Researcher: The surface this binder covers includes a strand edge, neighbouring loops and parts of several helices. It belongs to phosphoribosylglycinamide formyltransferase from unclassified Gammaproteobacteria.

The target sequence is: MSTALKRPAARLAVLASGRGSHLRNLYKACAQGNLDAEICLVVSNNVRSGAWHFASSEDLPHWFCNTSADVKRSAVDKALADCLLEHRIDWVITAGYLKKIGPSTLAAFPNKIINIHPALLPNYGGAGMYGQNVHRAVLAANERQSGATVHYVTAHYDEGAIIAQNHVTITPGMTPDSLAEAILKIEHPLLVHALQGLLTHHD

The starting minibinder, 80 residues long, is: MEYDLIINGKPLYRVNLDIDDNGNVADIYIALGQPSIEATKEDKRRAGEELEELQRKYFGEDGRSPDDSEEQYERYRNYR

A model of the two together, with the target as the first chain:
């Protein structure tokens, strides 16, 4: 067992627009050996974001891109695909990333781009279902549960195949903010768990 | 158009700007990890200042594009 050839760690890219709580969680999991992977690239549309500053402070490769145009008509899609390929990325993780993934990047990473969404998909996904809109809709429907979903990314928001899911019980008096907070607490271990499964089956 | 962002005399980053038919900047992206020139701590500090100014010029203080909803952007800022 100890004499077996060690496989290279999977190379991850994390795309984030904000504080980068999932980036920080994945970085810790990789450093602790809980994921057989390495954060090899961080992409953001915001050089003032927590994700950007974290990547800079930890000397992680990081790349800025943004566009005012539809991503499928923009040079940024091809440039992102090329950047990911140049860094030899195995898995692309979007977590709190506000921009759409364009057709060139999708084509370059078939079944290798995943996202985490703070609802029990297939319900409460798609256009308009982001941020507090998700939680307000869930609470307004008097749901007994909510949660988070890790899924593959396609050209359509929140429609890719589900990889992993976990639940939060909705208690009386929960607000959109308190529900969001409860869901975030389960999101961190869920994303790591999903990646652990993917890395053991895909190599 | 493409140009090098010169930081403390070093061409540390390549800036790419895509200009639409009206002369407005449509895209910006920056490649990091430039091959042969190592960035010092001071180079990184100066680069941070220049990159923030580029973002502010074309996308505002927080990297928002016109297509981003106010609510979506505000939530990500608040739940970092």
């Amino acid at each position: 067992m100890s004499t077996a050839l060690k496989r290279p760690a999977a190379r991850l890219a994390v795309l984030a627009s904000g504080r980068g709580s999932h980036l920080r969680n994945l970085y810790k999991a990789c450093a602790q050996g809980n994921l057989d992977a390495e954060i090899c690239l961080v992409v953001s549309n915001n050089v003032r974001s927590g994700a950007w500053h974290f990547a800079s402070s930890e000397d992680l490769p990081h790349w800025f891109c943004n566009t005012s145009a539809d991503v499928k008509r923009s040079a940024v899609d091809k440039a992102l695909a090329d950047c990911l390929l140049e860094h030899r990325i195995d898995w692309v993780i979007t977590a709190g990333y506000l921009k759409k993934i364009g057709p060139s990047t999708l084509a370059a990473f078939p079944n290798k781009i995943i996202n985490i969404h703070p609802a029990l998909l297939p319900n409460y996904g798609g256009a308009g279902m982001y941020g507090q809109n998700v939680h307000r809709a869930v609470l307004a429907a008097n749901e007994r549960q909510s949660g988070a979903t890790v899924h593959y990314v396609t050209a359509h928001y929140d429609e890719g195949a589900i990889i992993a899911q976990n639940h939060v019980t909705i208690t009386p008096g929960m607000t959109p903010d308190s529900l969001a907070e409860a869901i975030l607490k389960i999101e961190h271990p869920l994303l790591v768990h999903a990646l652990q499964g993917l890395l053991t089956h895909h190599d | 158009m493409e140009y090098d962002l010169i930081i403390n005399g070093k061409p540390l980053y390549r800036v790419n700007l895509d200009i639409d038919d009206n002369g407005n900047v449509a895209d910006i992206y920056i490649a990091l990890g430039q091959p042969s020139i190592e960035a010092t701590k001071e180079d990184k500090r100066r680069a941070g200042e220049e990159l923030e100014e580029l973002q502010r010029k074309y996308f505002g203080e927080d990297g928002r594009s016109p297509d981003d909803s106010e609510e979506q952007y505000e939530r990500y800022r608040n739940y970092r």

How do the two fit together?

Modeller: The binder's third strand pairs with the target's strand edge, while its two helices and the loop between them reach the nearby target loops. All structures and outcomes here are computed predictions, untested by experiment. Each design is compared with the incumbent, the best design so far, and every swap is in the binder.

Researcher: What does Q55V do, in the first helix?

Modeller: It is predicted to bind far worse. Binder Q55 rests against target N46 and V47, hydrogen bonding to N46 and the V47 backbone. With valine, the binder cannot be placed reliably. A short, nonpolar side chain cannot supply those bonds, which may explain the loss.

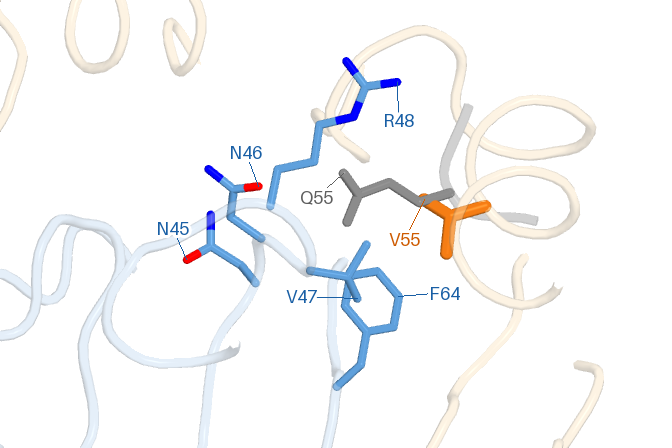
Q55V is shown with the old side chain in gray, the new one in orange, and target N45, N46, V47, R48 and F64 in blue. These views use one predicted model apiece and draw its polar contacts as dashes; the text follows the consensus of the predictions, so the two can differ.

Researcher: And Q55H, at the same position?

Modeller: Predicted binding is again far worse, and the binder's placement is uncertain. Histidine can form hydrogen bonds, but its ring probably cannot meet target N46 and V47 as glutamine's flexible amide does. Polarity alone seems insufficient.

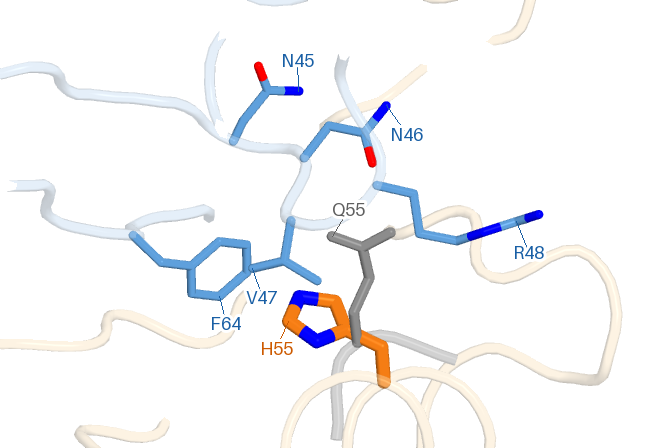
Q55H is laid onto the earlier pose, beside target N46, V47 and R48.

Researcher: What about R80N, at the binder's C terminus?

Modeller: That design is predicted to bind about the same, so the start remains the incumbent. Binder R80 uses its backbone to hydrogen bond to target R19, whereas asparagine only grazes target G18 and R19. The second helix loses some packing on target G96 and L98, while binder F59 gains contact with target F64.

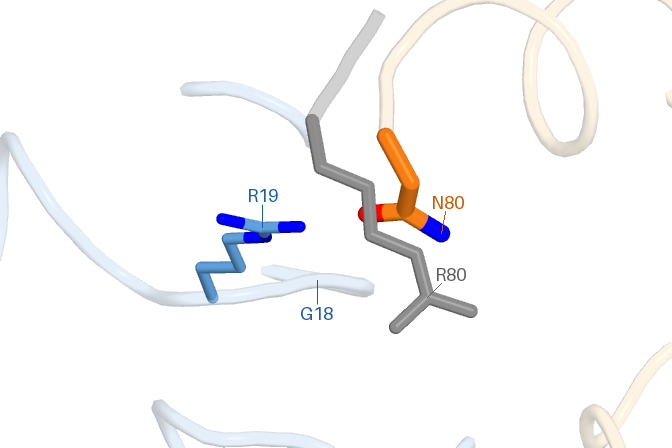
R80N appears near target G18 and R19, with the old binder laid onto the new pose.

Researcher: How does I30E fare, in the third strand?

Modeller: It is predicted to bind far worse. Binder I30 makes backbone hydrogen bonds with target W63 and F64 and lies against F64. The glutamate design has no dependable bound arrangement. Putting a charge beside that aromatic surface plausibly disrupts both packing and strand pairing.

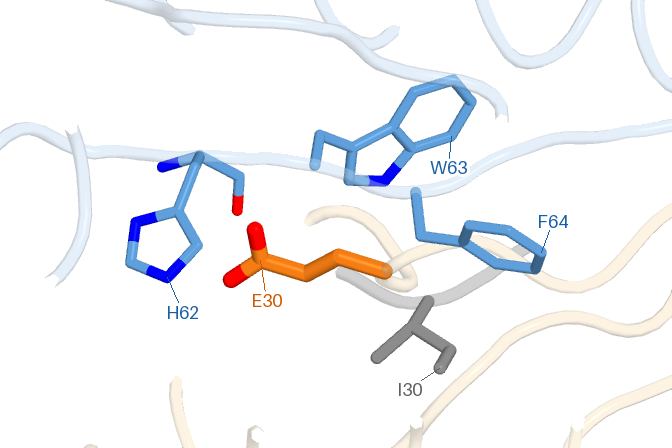
I30E is overlaid on the earlier pose, with target H62, W63 and F64.

Researcher: And S69A, in the loop before the second helix?

Modeller: Predicted binding is essentially unchanged, and the swap is not kept. Serine's hydrogen bond to target Y130 disappears, and alanine finds no lasting partner, so that bond appears dispensable.

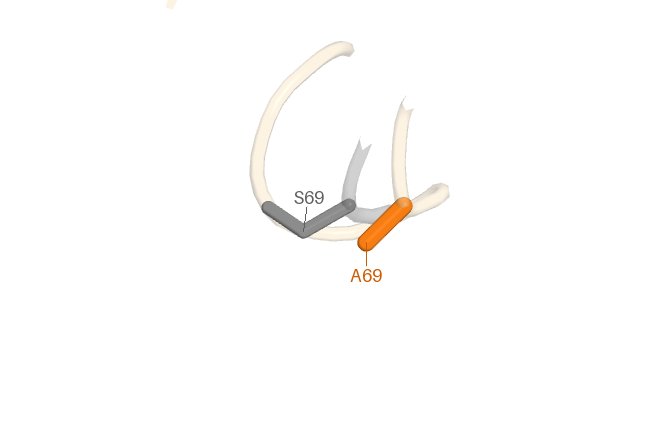
S69A is shown with the old binder laid onto the new pose and no target residue close enough to draw.

Researcher: Back in the third strand, what happens with Y29I?

Modeller: This design is predicted to bind better and becomes the incumbent. Tyrosine lies against target W63, C65 and A79, while isoleucine only brushes target F64 and C65. Binder D27 loses its hydrogen bonds, but binder Y13 now meets target H62, and binder D18 forms a salt bridge with target K72. Isoleucine suits strands and may let the sheet settle differently, though its own contacts do not explain the gain.

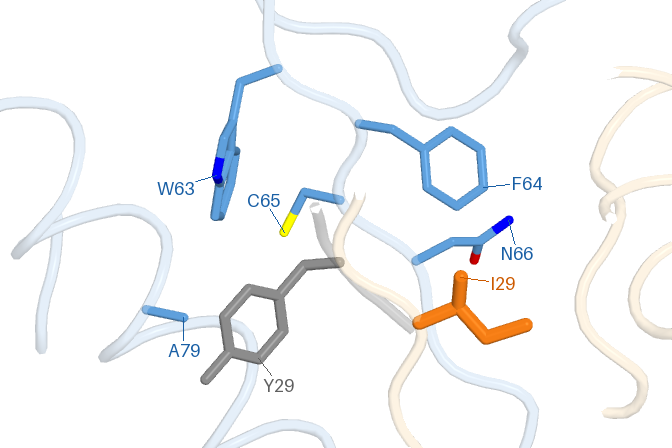
Y29I is shown among target W63, F64, C65, N66 and A79.

Researcher: What does L32V do, just past that strand?

Modeller: It leaves predicted binding about level. Leucine makes only glancing contact with target H62, whereas valine sits against it and pairs with its backbone. The added contact brings no clear benefit, so leucine stays.

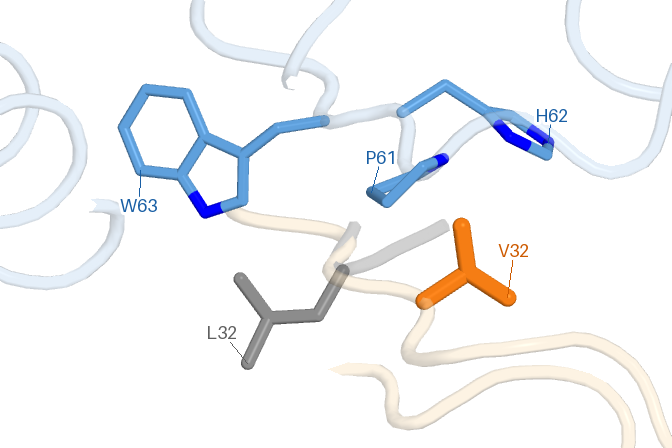
L32V is shown beside target P61, H62 and W63.

Researcher: How about A26L in the third strand together with F59D in the first helix?

Modeller: The pair is predicted to bind far worse. Binder A26 skims target S68 and A69, and leucine there makes a backbone hydrogen bond to S68. Aspartate trades the packing of binder F59 across target N66, T67 and S68 for a hydrogen bond to N66. The binder shifts, and its E52 and E61 lose their salt bridges to target R48. Neither swap can be blamed alone.

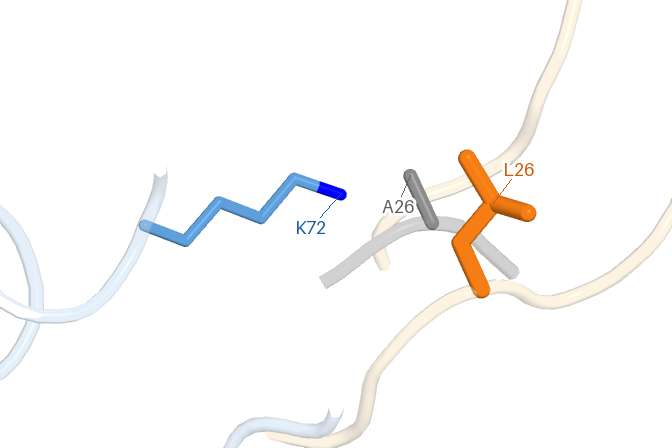
A26L is shown near target K72.

Researcher: And D27I in the third strand, with R80Y at the terminus?

Modeller: Together they are predicted to bind far better, and both are carried forward. Binder D27 has only faint contacts in the incumbent, but isoleucine packs against target F64 and pairs with the backbone of target N66. Position 80 goes from grazing target R19 and S21 to resting on target L98. The pose shifts, adding a salt bridge from binder D20 to target K72. A hydrophobic strand residue plausibly suits this edge, although the swaps' contributions cannot be separated.

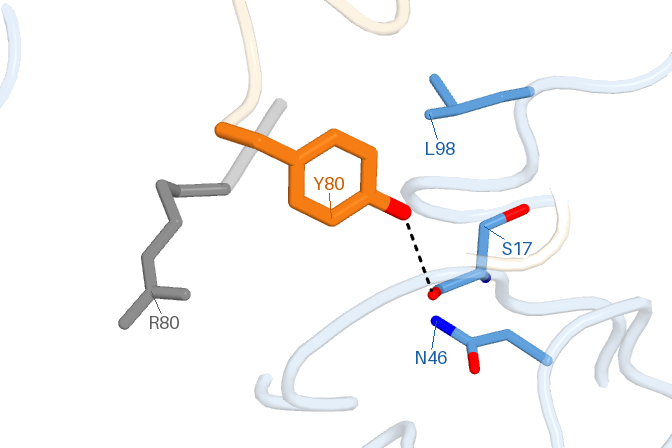
R80Y appears with target S17, N46 and L98, the old binder laid onto the new pose.

Researcher: In the second helix, what comes of E74D with R75D?

Modeller: Predicted binding hardly changes, so neither is kept. Both original residues touch target Y130, and the arginine also reaches target Y157. Afterwards, binder D74 has no consistent partner, while binder D75 contacts target Q132 and hydrogen bonds to its backbone. Gains and losses elsewhere may roughly cancel.

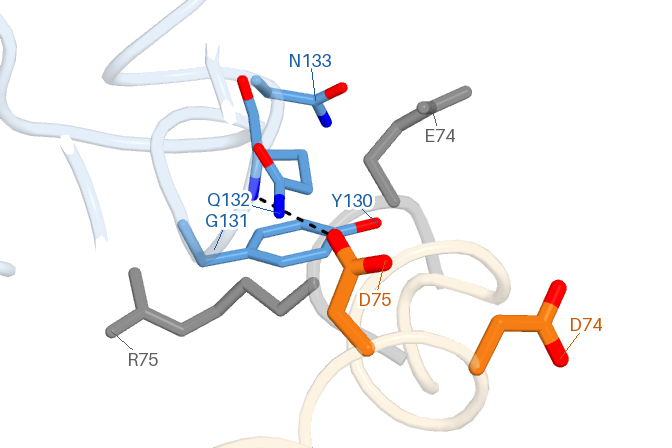
E74D and R75D appear beside target Y130, G131, Q132 and N133, with the old binder laid onto the new pose.

Researcher: What about R75Y alone?

Modeller: It is predicted to bind better and becomes the incumbent. Where arginine lies against target Y130 and Y157, tyrosine nestles among target P118, G131, Q132, H135 and A180, hydrogen bonding to H135. A ring with a polar tip probably fills this site better than arginine or aspartate. The binder also moves, bringing its R64 and D68 onto target L98, so the benefit may not be wholly local.

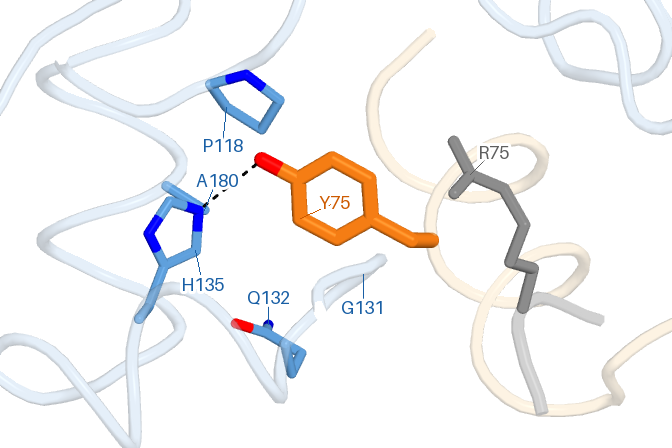
R75Y is shown among target P118, G131, Q132, H135 and A180, with the old binder laid onto the new pose.

Researcher: How does Y80S fare at the terminus?

Modeller: It is predicted to bind about as well, and tyrosine stays. In this incumbent, binder Y80 contacts target H22, G96, L184 and E187, with a hydrogen bond to E187. Serine gives those up but preserves the backbone pairing with target G20 and S21, suggesting that the ring adds little here.

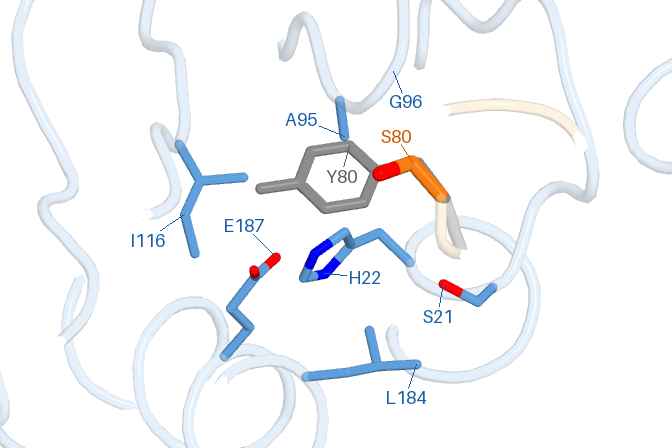
Y80S is shown with target S21, H22, G96, L184 and E187.

Researcher: And F59N, in the first helix?

Modeller: The prediction is about the same, so the incumbent stands. Phenylalanine spans target F64, N66, T67 and S68, while asparagine touches only N66. Some binder contacts with target K72 and S68 go, and others appear. The ring seems replaceable in this setting, so its loss alone may not explain the A26L and F59D result.

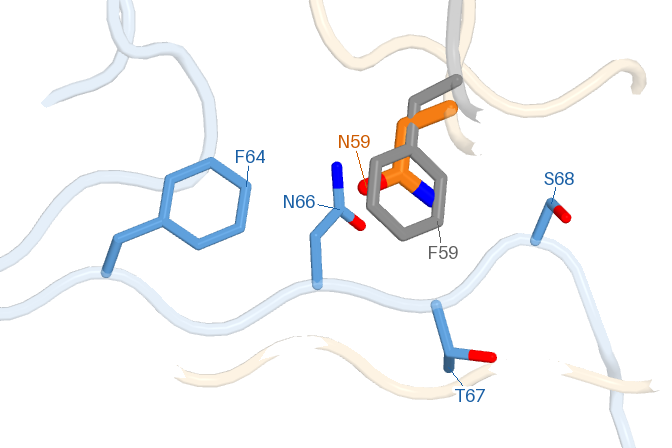
F59N is shown beside target F64, N66, T67 and S68.

Researcher: What happens with A31S in the third strand and G63E in the loop between the helices?

Modeller: That design is predicted to bind worse. Serine retains alanine's packing and backbone pairing with target H62 and adds hydrogen bonds to it. Binder G63, however, makes backbone hydrogen bonds to target N45 and N66, while glutamate merely brushes target N46. The salt bridge from binder E61 to target R48 also goes. The loop may need a backbone shape that favors glycine, but neither swap is isolated.

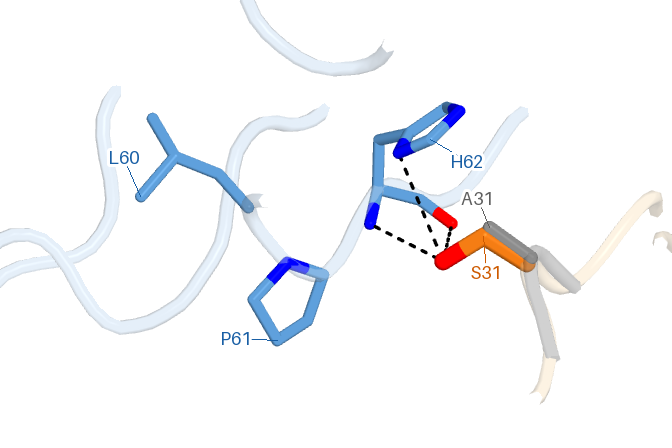
A31S is shown next to target L60, P61 and H62.

Researcher: How about S65K in that loop, with N78D in the second helix?

Modeller: Worse binding is predicted, and both are dropped. Serine lightly touches target T67 and K99, whereas lysine puts a positive charge near target R73. Position 78 keeps its backbone hydrogen bond to target R19. Charge repulsion is a plausible cause, though the aspartate could contribute.

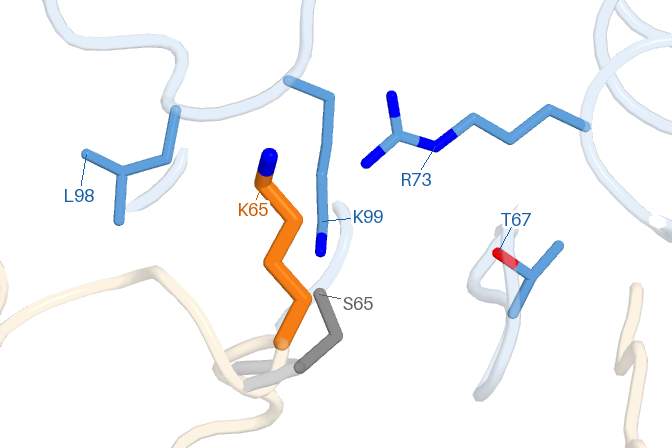
S65K is shown with target T67, R73, L98 and K99.

Researcher: What does I27L do in the third strand?

Modeller: Predicted binding is much the same, so isoleucine remains. Both residues lie against target F64 and pair with the backbone of target N66, suggesting that either hydrophobic shape fits.

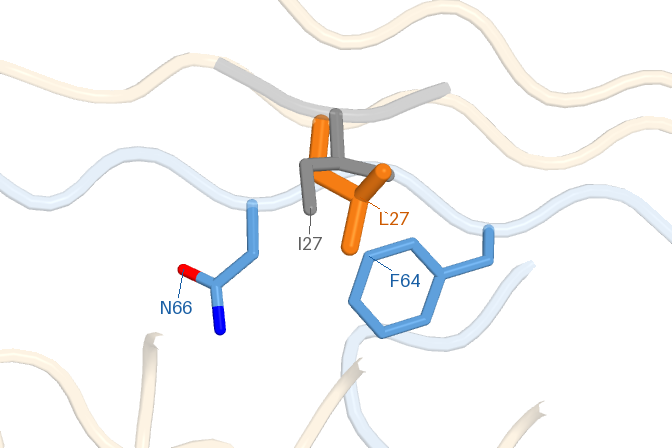
I27L is shown beside target F64 and N66.

Researcher: Which design comes out best overall?

Modeller: The one carrying D27I, Y29I, R75Y and R80Y. It is predicted to bind far better than the start, with a confidently modelled interface.

Its sequence is: MEYDLIINGKPLYRVNLDIDDNGNVAIIIIALGQPSIEATKEDKRRAGEELEELQRKYFGEDGRSPDDSEEQYEYYRNYY

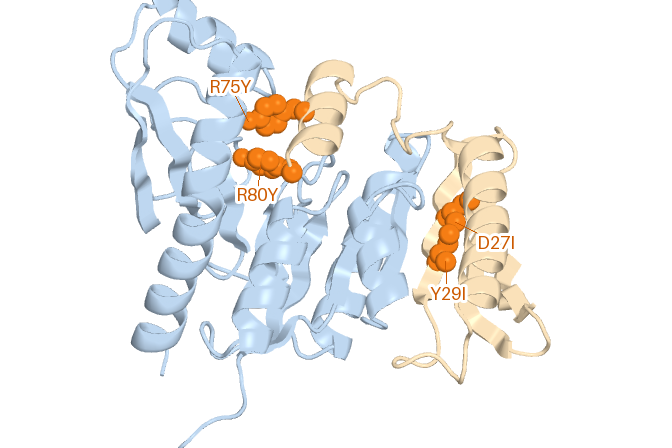
The whole final complex shows the target in pale blue and the binder in pale orange, with side chains that differ from the start as orange spheres.

Researcher: So what does this target want from a binder?

Modeller: The predictions favor a hydrophobic strand, with binder positions 27, 29 and 31 pairing with the backbones of target N66, F64 and H62 respectively. Isoleucine or leucine suits 27, and isoleucine suits 29 and 30. They also favor glutamine at binder 55, hydrogen bonding to target N46 and V47, and tyrosine at binder 75, beside target P118 and H135. The binder's connecting loop appears best with E61 reaching target R48 and glycine at 63.

Binder positions 32, 59, 69 and 80 each tolerate at least one alternative, even where contacts are lost. The predictions argue against valine or histidine at 55 and glutamate at 30. Less certainly, because these swaps come in pairs, they discourage combining leucine at 26 with aspartate at 59, replacing glycine at 63 with glutamate, and placing a positive charge at binder 65, near target R73.